Binder, a nanobody (VHH), starting sequence: QVQLQESGGGLVQAGGSLRLSCAASGSPLELPLMGWYRQAPGKEREFVAGIDILGGTNYADSVKGRFTISRDNAKNTVYLQMNSLKPEDTAVYYCAVSSRWVPPERMPLASNYAYWGQGTQVTVSS
Target, an Lrp/AsnC family transcriptional regulator from Candidatus Bathyarchaeota archaeon (possibly one domain of it): MLSYVLLKVKPGYDRKVLQELSELTQVKEAETVYGEYDLIVKVDIETLDDLDDFVFNTLRKIAGIEKTTTLLTSEILGEETDVTK

This is the structural model for those sequences.
């Protein structure tokens, strides 16, 4: 299951955060961006429960990350709720 | 808008060396991914080497041990040191860069690179 996590990173921590992300097998890519957030991180995690655990217990524990926002793809939502009309 | 300026190409005899440079301008962001591709006449463009801002690298098997990629982040510049050159290395060499980071094993995928240079000719004579 592919998801995106937006990260706000403390000034001066950009490379330290990217280094820690690079060691996580769940992280497939990261992109530097302008705006309220500093990185878009693409992750591949099997279930929503494991994704929530990863964000809370792994990502948010990384020094220099100030804020995270998780974005789910429409494919995940479509597979969960195929009964709508 | 990122603009790329390659330099250092030319004519060299087999066994010789060249050093390519590519300076990136127009980006206020650090560029996590930089690389080199090449295209010989009548052939498809191929990956040569890549380097990320963390120092991770990937080399095509055909150049491993002979070519070294490096970068100078203060100058926003990527280099390719090419030693023990062979006639088969004759090609136009392109630098490529991106704001996207990927693990080193995925560096050869050309769609990861957003900006491309105009190319510099390298010709290796026998």
């Amino acid at each position: 299951m592919l998801s995106y996590v937006l990260l706000k990173v403390k000034p001066g921590y950009d490379r330290k955060v990217l280094q820690e992300l690079s060691e996580l097998t769940q992280v497939k890519e990261a992109e530097t961006v302008y705006g309220e957030y500093d990185l878009i991180v693409k992750v591949d995690i099997e279930t929503l429960d494991d994704l929530d655990d990863f964000v809370f217990n792994t990502l948010r524990k990384i020094a220099g990350i100030e804020k995270t926002t998780t974005l789910l793809t429409s494919e995940i939502l479509g597979e969960e709720t195929d009964v709508t009309k | 808008q990122v603009q790329l300026q390659e330099s250092g190409g030319g004519l060299v005899q087999a066994g010789g060396s060249l050093r390519l440079s590519c300076a990136a301008s127009g980006s206020p962001l650090e560029l996590p991914l930089m690389g080199w591709y090449r295209q010989a006449p009548g052939k498809e463009r191929e990956f040569v080497a890549g380097i990320d801002i963390l120092g991770g690298t990937n080399y095509a098997d055909s150049v491993k041990g002979r070519f070294t990629i490096s970068r100078d982040n203060a100058k926003n510049t990527v280099y390719l040191q090419m030693n023990s050159l062979k006639p088969e290395d004759t090609a136009v060499y392109y630098c490529a860069v991106s704001s996207r980071w990927v693990p080193p094993e995925r560096m050869p995928l050309a769609s990861n690179y957003a900006y491309w240079g105009q190319g510099t000719q390298v010709t290796v004579s026998s």

The target site combines a helix and a strand with its flanking loops. The helix offers Asp14, Arg15, Leu18, Gln19 and Ser22. The strand offers Lys28, Glu29, Ala30, Glu31 and Thr32, with Val27 on one side and Val33 and Tyr34 on the other. So there is a greasy spot around Leu18, a strand edge with free backbone groups, and a fair amount of charge, much of it acidic. Binder residues are numbered straight along the chain, not by an antibody scheme.

In the starting design, CDR1 places Pro28 and Leu29 on target Tyr34, and Glu30 pairs with target Arg15. In CDR2, Leu54 covers target Leu18 and Gln19. CDR3 does most of the rest: Ser99 hydrogen-bonds to target Glu31 and pairs backbone to backbone with Thr32, Arg100 and Arg106 both form salt bridges with Glu29, and Trp101 sits over Leu18, Ser22, Glu29 and Ala30. Arg106 also hydrogen-bonds to the backbone of target Lys28.

All of this is computed, not measured: the structures are models, and each effect below rests on how a structure prediction model rates the interface. Each step is compared with the best design so far, which at first is the starting design.

The first step is S99L in CDR3. S99L / the target: predicted unfavorable, so the starting design stays. The old Ser99 hydrogen-bonds to target Glu31 and shares backbone hydrogen bonds with Thr32. With Leu99 the model no longer settles on a placement it trusts, so there are no new contacts to read. A likely reason is that leucine's side chain cannot hydrogen-bond, which suits a spot beside a charged glutamate poorly.

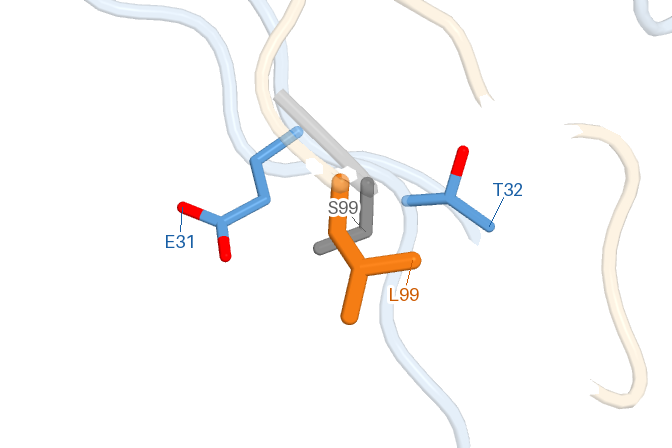
S99L in close-up, old side chain gray, new one orange, with target residues Glu31 and Thr32 in blue. These views use one predicted model apiece and draw its polar contacts as dashes; the discussion ignores those that don't recur across predictions.

Next comes I53T in CDR2. The predicted binding outcome for I53T, with the best design so far as the point of comparison, is a gain, and the mutation is carried forward. The contacts don't explain it. Both Ile53 and Thr53 only graze target Arg15 and Leu18, and the one listed change is elsewhere: Ser99 gives up one of its backbone hydrogen bonds to Thr32 while keeping the backbone-to-backbone pairing.

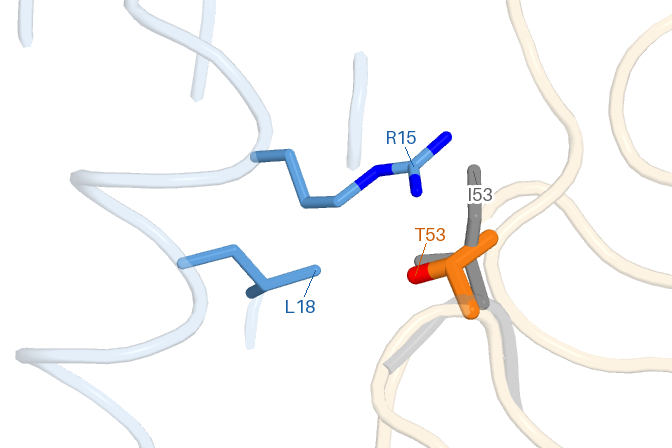
I53T in close-up, with target residues Arg15 and Leu18.

The next step changes four residues at once: P28F in CDR1, L54I in CDR2, and S99Q and R106S in CDR3. P28F, L54I, S99Q and R106S on the target: probable impairment, and a large one, so none is kept. Before the change, Pro28 touches target Tyr34, Leu54 covers Leu18 and Gln19, Ser99 holds Glu31 and Thr32, and Arg106 reaches Glu29 and the backbone of Lys28. Afterwards the model has no trustworthy placement for any of the four. R106S does remove a positive charge next to Glu29, which may contribute, but the step cannot say which mutation does the damage.

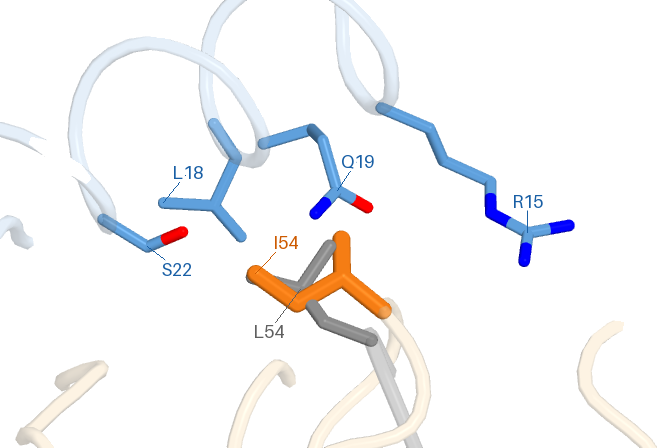
L54I in close-up, with target residues Arg15, Leu18, Gln19 and Ser22.

Another group of four follows: P32L in CDR1, L54F and G56N in CDR2, and W101Y in CDR3. P32L, L54F, G56N and W101Y / the target: predicted strongly unfavorable, and all four are dropped. In the best design so far, Pro32 only brushes target Leu18 and Thr32, Gly56 has no lasting contact, Leu54 covers Leu18 and Gln19, and Trp101 spreads over Leu18, Ser22, Glu29 and Ala30. The variant's placement is again too uncertain to interpret. Tyrosine is smaller than tryptophan and may fill that broad patch less well, but the blame can't be assigned from a group like this.

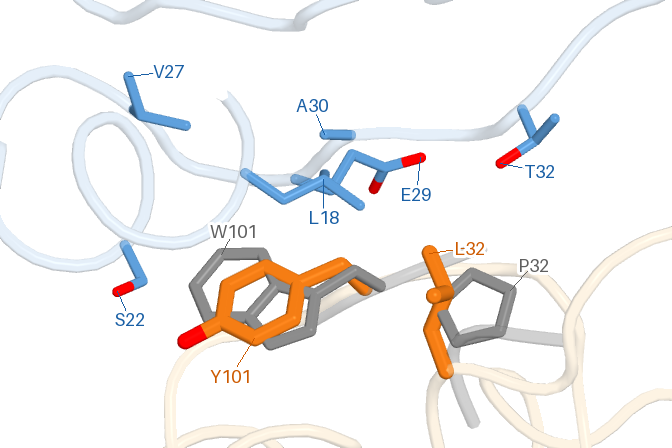
W101Y and P32L in close-up, with target residues Leu18, Ser22, Val27, Glu29, Ala30 and Thr32.

Now P32L is tried alone. The computed binding outcome for P32L, with the best design so far as the point of comparison, is a gain, and it is carried forward. Leu32 rests firmly on target Leu18 and Thr32, where Pro32 only brushed them. Nearby, the Glu30 side chain loses its salt bridge with target Arg15, but its backbone gains a hydrogen bond to Thr32. The backbone of Thr53 now bonds to Arg15, and Arg100 also reaches Glu31. The likely reason is simple: a larger greasy side chain suits a spot next to a target leucine.

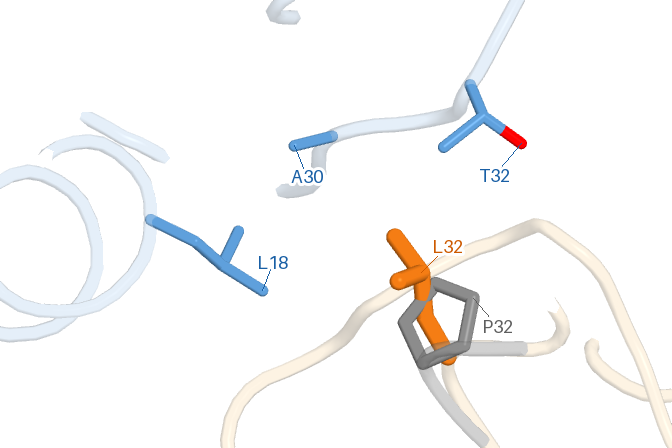
P32L in close-up, with target residues Leu18, Ala30 and Thr32.

P103Y, in CDR3, is next. P103Y on the target: probable impairment, and a large one, so Pro103 stays. That is striking for a residue that makes only slight contact with target Lys28. The model finds no reliable placement for Tyr103. Perhaps the bulky ring doesn't fit where the compact proline did, but with no clear pose that is only a guess.

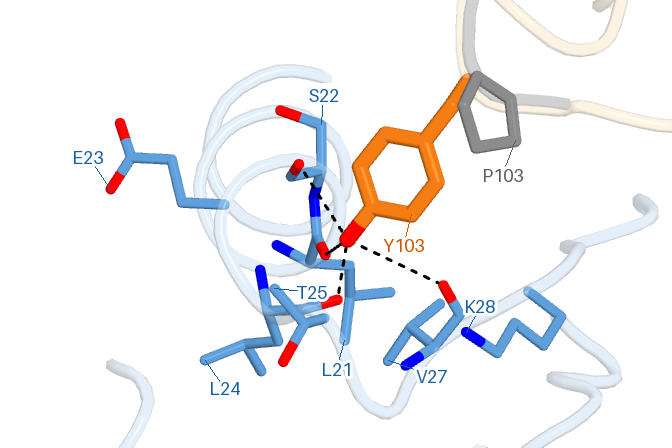
P103Y in close-up, with target residues Leu21, Ser22, Glu23, Leu24, Thr25, Val27 and Lys28.

R100K swaps one positive side chain in CDR3 for another. R100K / the target: no effect predicted, and Arg100 stays in the best design so far. Arg100 lies against target Glu29 and Glu31 and forms salt bridges with both. Lys100 still touches both but keeps only the salt bridge with Glu29, and Arg106 loses its hydrogen bond to the backbone of Lys28. Keeping the positive charge is probably what matters most here.

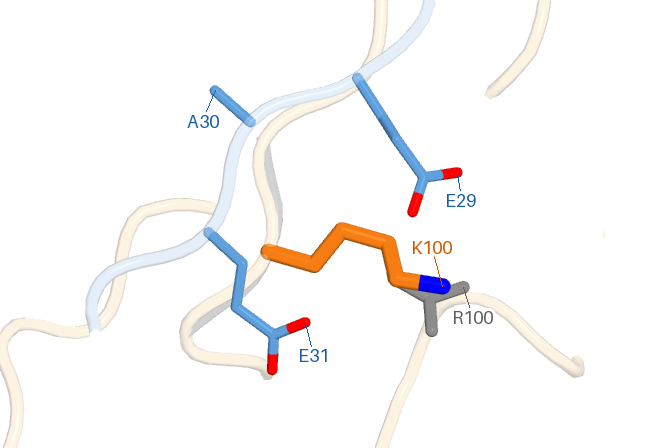
R100K in close-up, with target residues Glu29, Ala30 and Glu31.

L54S goes to the middle of CDR2. The predicted binding outcome for L54S, with the best design so far as the point of comparison, is a loss, so Leu54 stays. Leu54 covers target Leu18 and Gln19, while Ser54 reaches only Gln19. Leu32 also leaves Leu18 and touches Glu31 instead, and Arg100 loses its salt bridge with Glu31. A small polar side chain most likely leaves the greasy surface of Leu18 poorly covered.

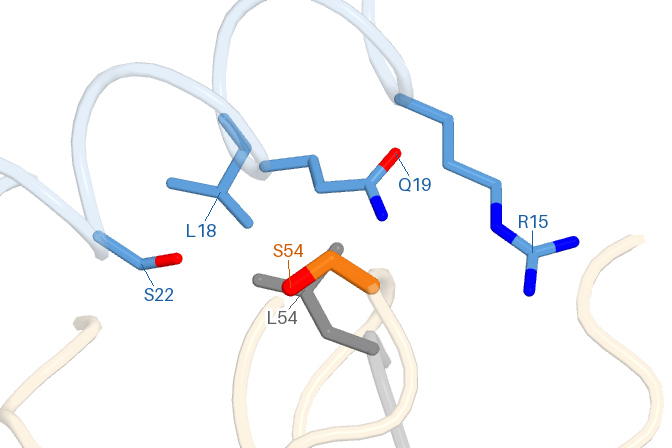
L54S in close-up, with target residues Arg15, Leu18, Gln19 and Ser22.

The next step combines L29M and L32Q in CDR1, L54W in CDR2 and R100Y in CDR3. L29M, L32Q, L54W and R100Y on the target: probable impairment, again large, and none is kept. The residues being replaced are all busy: Leu29 on target Thr32, Val33 and Tyr34, Leu32 on Leu18 and Thr32, Leu54 on Leu18 and Gln19, and Arg100 on Glu29 and Glu31. The variant gives no dependable contacts. R100Y takes away a positive charge facing two glutamates, a plausible part of the problem, though the four effects can't be separated.

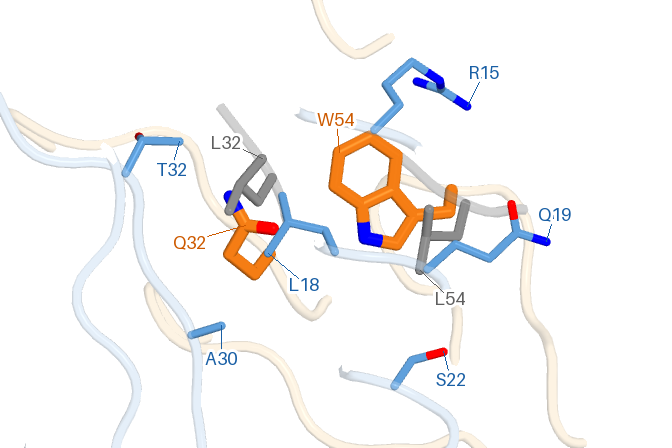
L54W and L32Q in close-up, with target residues Arg15, Leu18, Gln19, Ser22, Ala30 and Thr32.

R100Q tests position 100 by itself. R100Q / the target: predicted strongly unfavorable, and Arg100 stays. Gln100 still hydrogen-bonds to target Glu29 and touches Glu31, but both salt bridges are gone, and so is the backbone hydrogen bond from Glu30 to Thr32. Lysine was neutral here, so the missing positive charge is the likeliest reason.

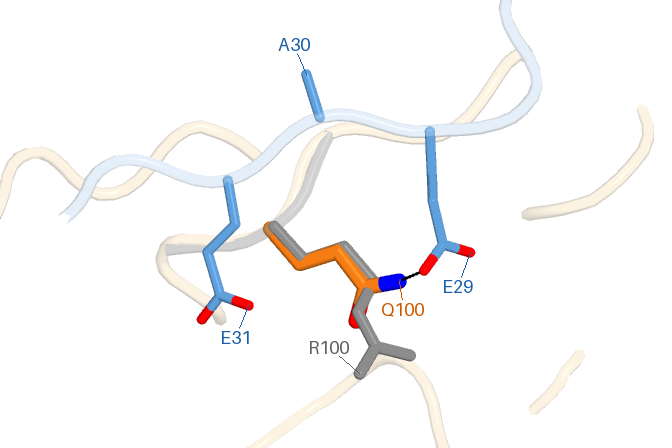
R100Q in close-up, with target residues Glu29, Ala30 and Glu31.

S99T is a small change in CDR3. The modelled binding outcome for S99T, with the best design so far as the point of comparison, is a wash, so it isn't carried forward. Thr99 keeps the hydrogen bond to target Glu31 and the backbone pairing with Thr32, and adds one more backbone hydrogen bond to Thr32. Threonine has the same hydroxyl group as serine, which fits with so little changing.

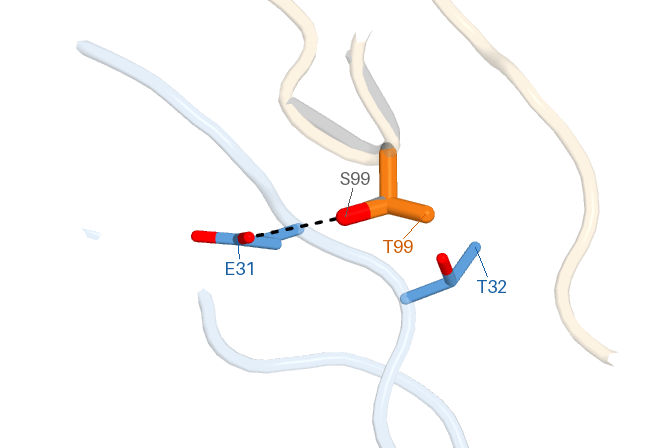
S99T in close-up, with target residues Glu31 and Thr32.

The next step joins E30R in CDR1, T53W in CDR2, and S99T and R100K in CDR3. E30R, T53W, S99T and R100K on the target: probable improvement, and all four are carried forward. Glu30 sat near target Asp14 with the same charge. Arg30 forms a salt bridge with Asp14 and keeps the backbone hydrogen bond to Thr32. Trp53 spreads over Asp14, Arg15 and Leu18, where Thr53 had only a backbone bond to Arg15, which Trp53 keeps. Leu54 now also contacts Arg15, through both side chain and backbone. Thr99 and Lys100 hold much the same contacts as before. Since S99T and R100K were each neutral alone, E30R and T53W are the likelier sources of the gain, but this step doesn't separate them.

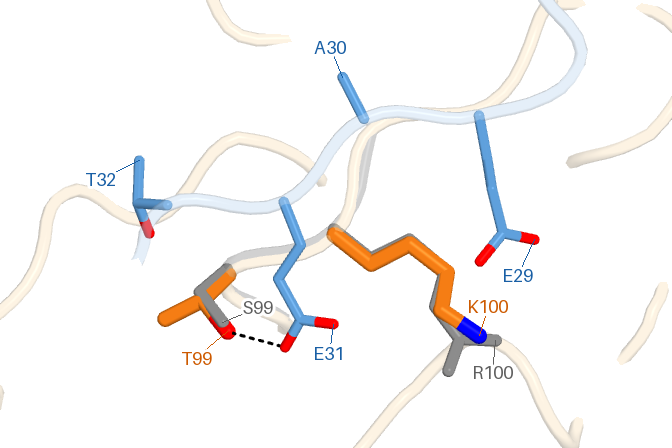
R100K and S99T in close-up, with target residues Glu29, Ala30, Glu31 and Thr32.

Four more mutations come together: R30Q and L32Y in CDR1, and W101T and V102I in CDR3. R30Q, L32Y, W101T and V102I / the target: predicted strongly unfavorable, and none is kept. They replace the Arg30 pairing with target Asp14, the Leu32 contact with Leu18 and Thr32, the broad Trp101 patch, and Val102, which only skims Lys28 and Glu29. No placement of the variant can be trusted. Threonine is far too small to cover what Trp101 covers, a reasonable suspicion but not an isolated cause.

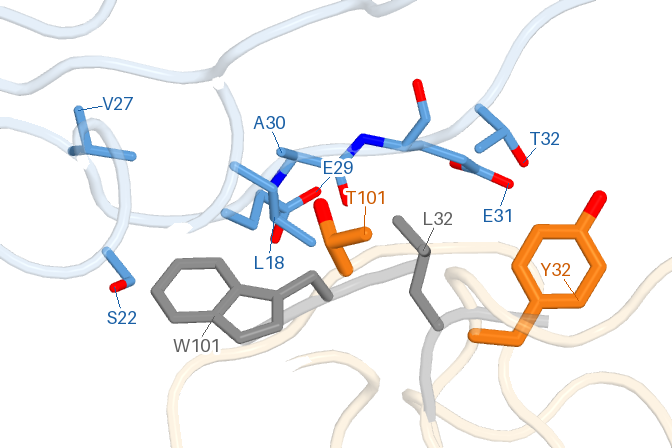
W101T and L32Y in close-up, the variant laid onto the earlier design's pose, with target residues Leu18, Ser22, Val27, Glu29, Ala30, Glu31 and Thr32.

R30M examines position 30 alone. The predicted binding outcome for R30M, with the best design so far as the point of comparison, is a loss, and a large one, so Arg30 stays. Met30 keeps the backbone hydrogen bond to target Thr32 and rests on that residue, but every contact with Asp14 is gone. The backbone bonds from Trp53 and Leu54 to Arg15 also disappear, and Trp101 comes off Leu18. The likely reason is that methionine has no charge to offer Asp14.

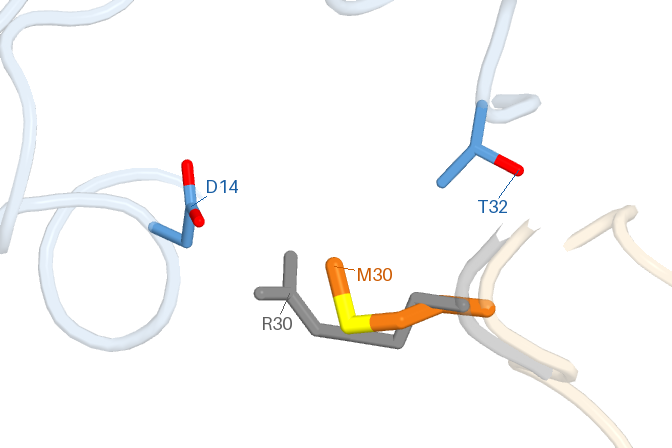
R30M in close-up, with target residues Asp14 and Thr32.

V102Q is in CDR3, beside Trp101. V102Q on the target: probable impairment, and a large one, so Val102 stays. The contacts alone would suggest otherwise: Val102 only skims target Lys28 and Glu29, while Gln102 hydrogen-bonds to Glu29 and lies against it. Arg106 does lose its hydrogen bond to the backbone of Lys28, but the same loss came with R100K at no predicted cost. The size of this drop remains unexplained.

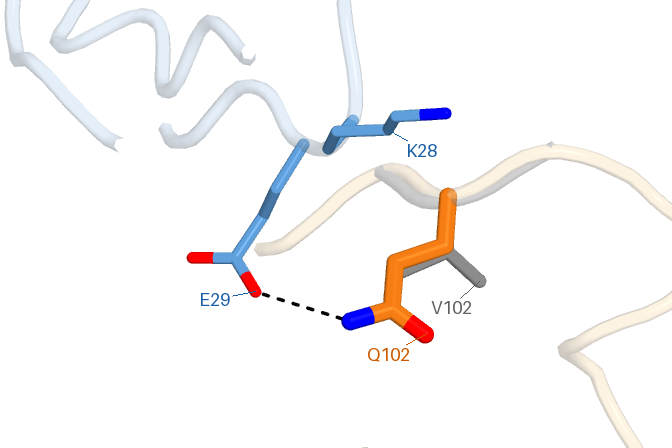
V102Q in close-up, with target residues Lys28 and Glu29.

L29F puts an aromatic ring in CDR1. L29F / the target: predicted unfavorable, and Leu29 stays. Phe29 touches the same target residues as Leu29, namely Thr32, Val33 and Tyr34. The losses are next door: Arg30 drops its backbone hydrogen bond to Thr32, and Leu32 comes off both Leu18 and Thr32. The larger ring may be pushing its neighbors out of place.

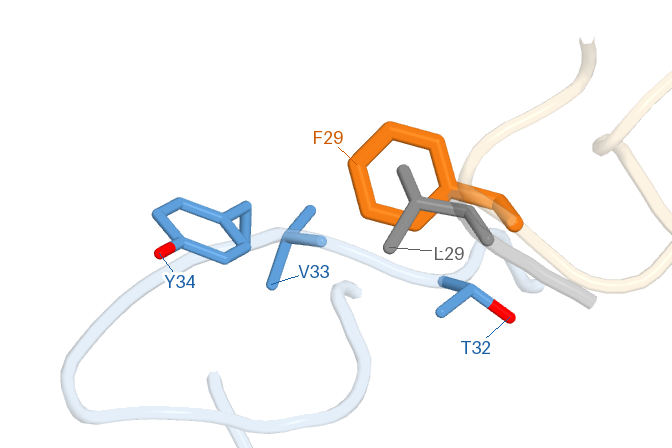
L29F in close-up, with target residues Thr32, Val33 and Tyr34.

K100R reverses the earlier swap at position 100. The computed binding outcome for K100R, with the best design so far as the point of comparison, is a wash, so Lys100 stays. Arg100 keeps the salt bridge with target Glu29 and still touches Glu31. Either positive side chain appears to serve here.

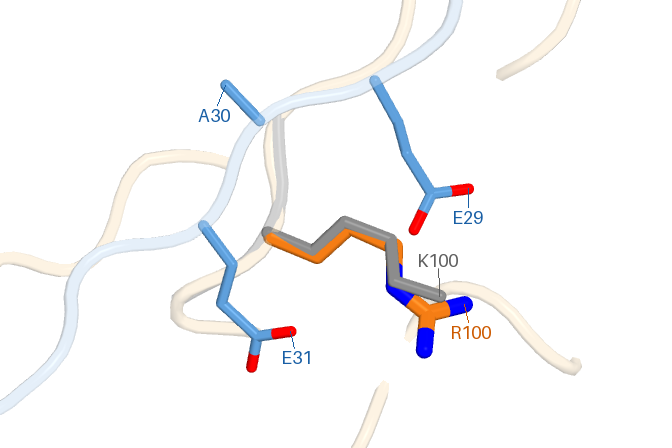
K100R in close-up, with target residues Glu29, Ala30 and Glu31.

The overall best is therefore the design that took on E30R, T53W, S99T and R100K together, on top of I53T and P32L. Compared with the start, it carries E30R, P32L, I53W, S99T and R100K, and it is predicted to be far better.

Final design: QVQLQESGGGLVQAGGSLRLSCAASGSPLRLLLMGWYRQAPGKEREFVAGIDWLGGTNYADSVKGRFTISRDNAKNTVYLQMNSLKPEDTAVYYCAVSTKWVPPERMPLASNYAYWGQGTQVTVSS

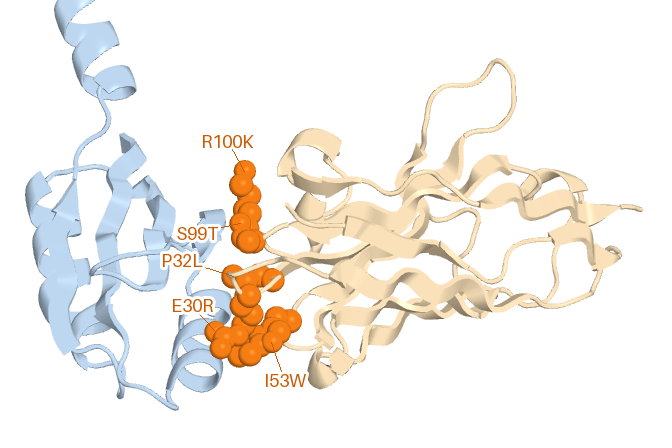
The whole final complex, target pale blue and binder pale orange, with the side chains that differ from the start as orange spheres.

What does this target want from a binder? The predictions favor greasy side chains around target Leu18. Leucine at 32 does better than proline, and leucine at 54 better than serine. Trp101 covers the same area and extends to Ala30, but it was only ever changed within groups that failed, so its importance is likely, not shown. Trp53 adds contact with Asp14, Arg15 and Leu18, though it arrived with three other mutations.

Charge needs matching. Position 30 favors arginine, facing Asp14, and loses heavily with methionine. Position 100 favors a positive side chain, lysine or arginine, facing Glu29 and Glu31, and uncharged glutamine is predicted to be much worse. Arg106 may help in the same way, but it was never tested alone.

At the strand edge, position 99 favors a small hydroxyl side chain, serine or threonine, and leucine does worse. Leucine at 29 is preferred over phenylalanine, which makes the same contacts but seems to disturb its neighbors.

Finally, avoid treating light contact as freedom to mutate. Val102 and Pro103 hardly meet the target, yet V102Q and P103Y are both predicted to be very costly. A new hydrogen bond, as in V102Q, is no guarantee of a better interface.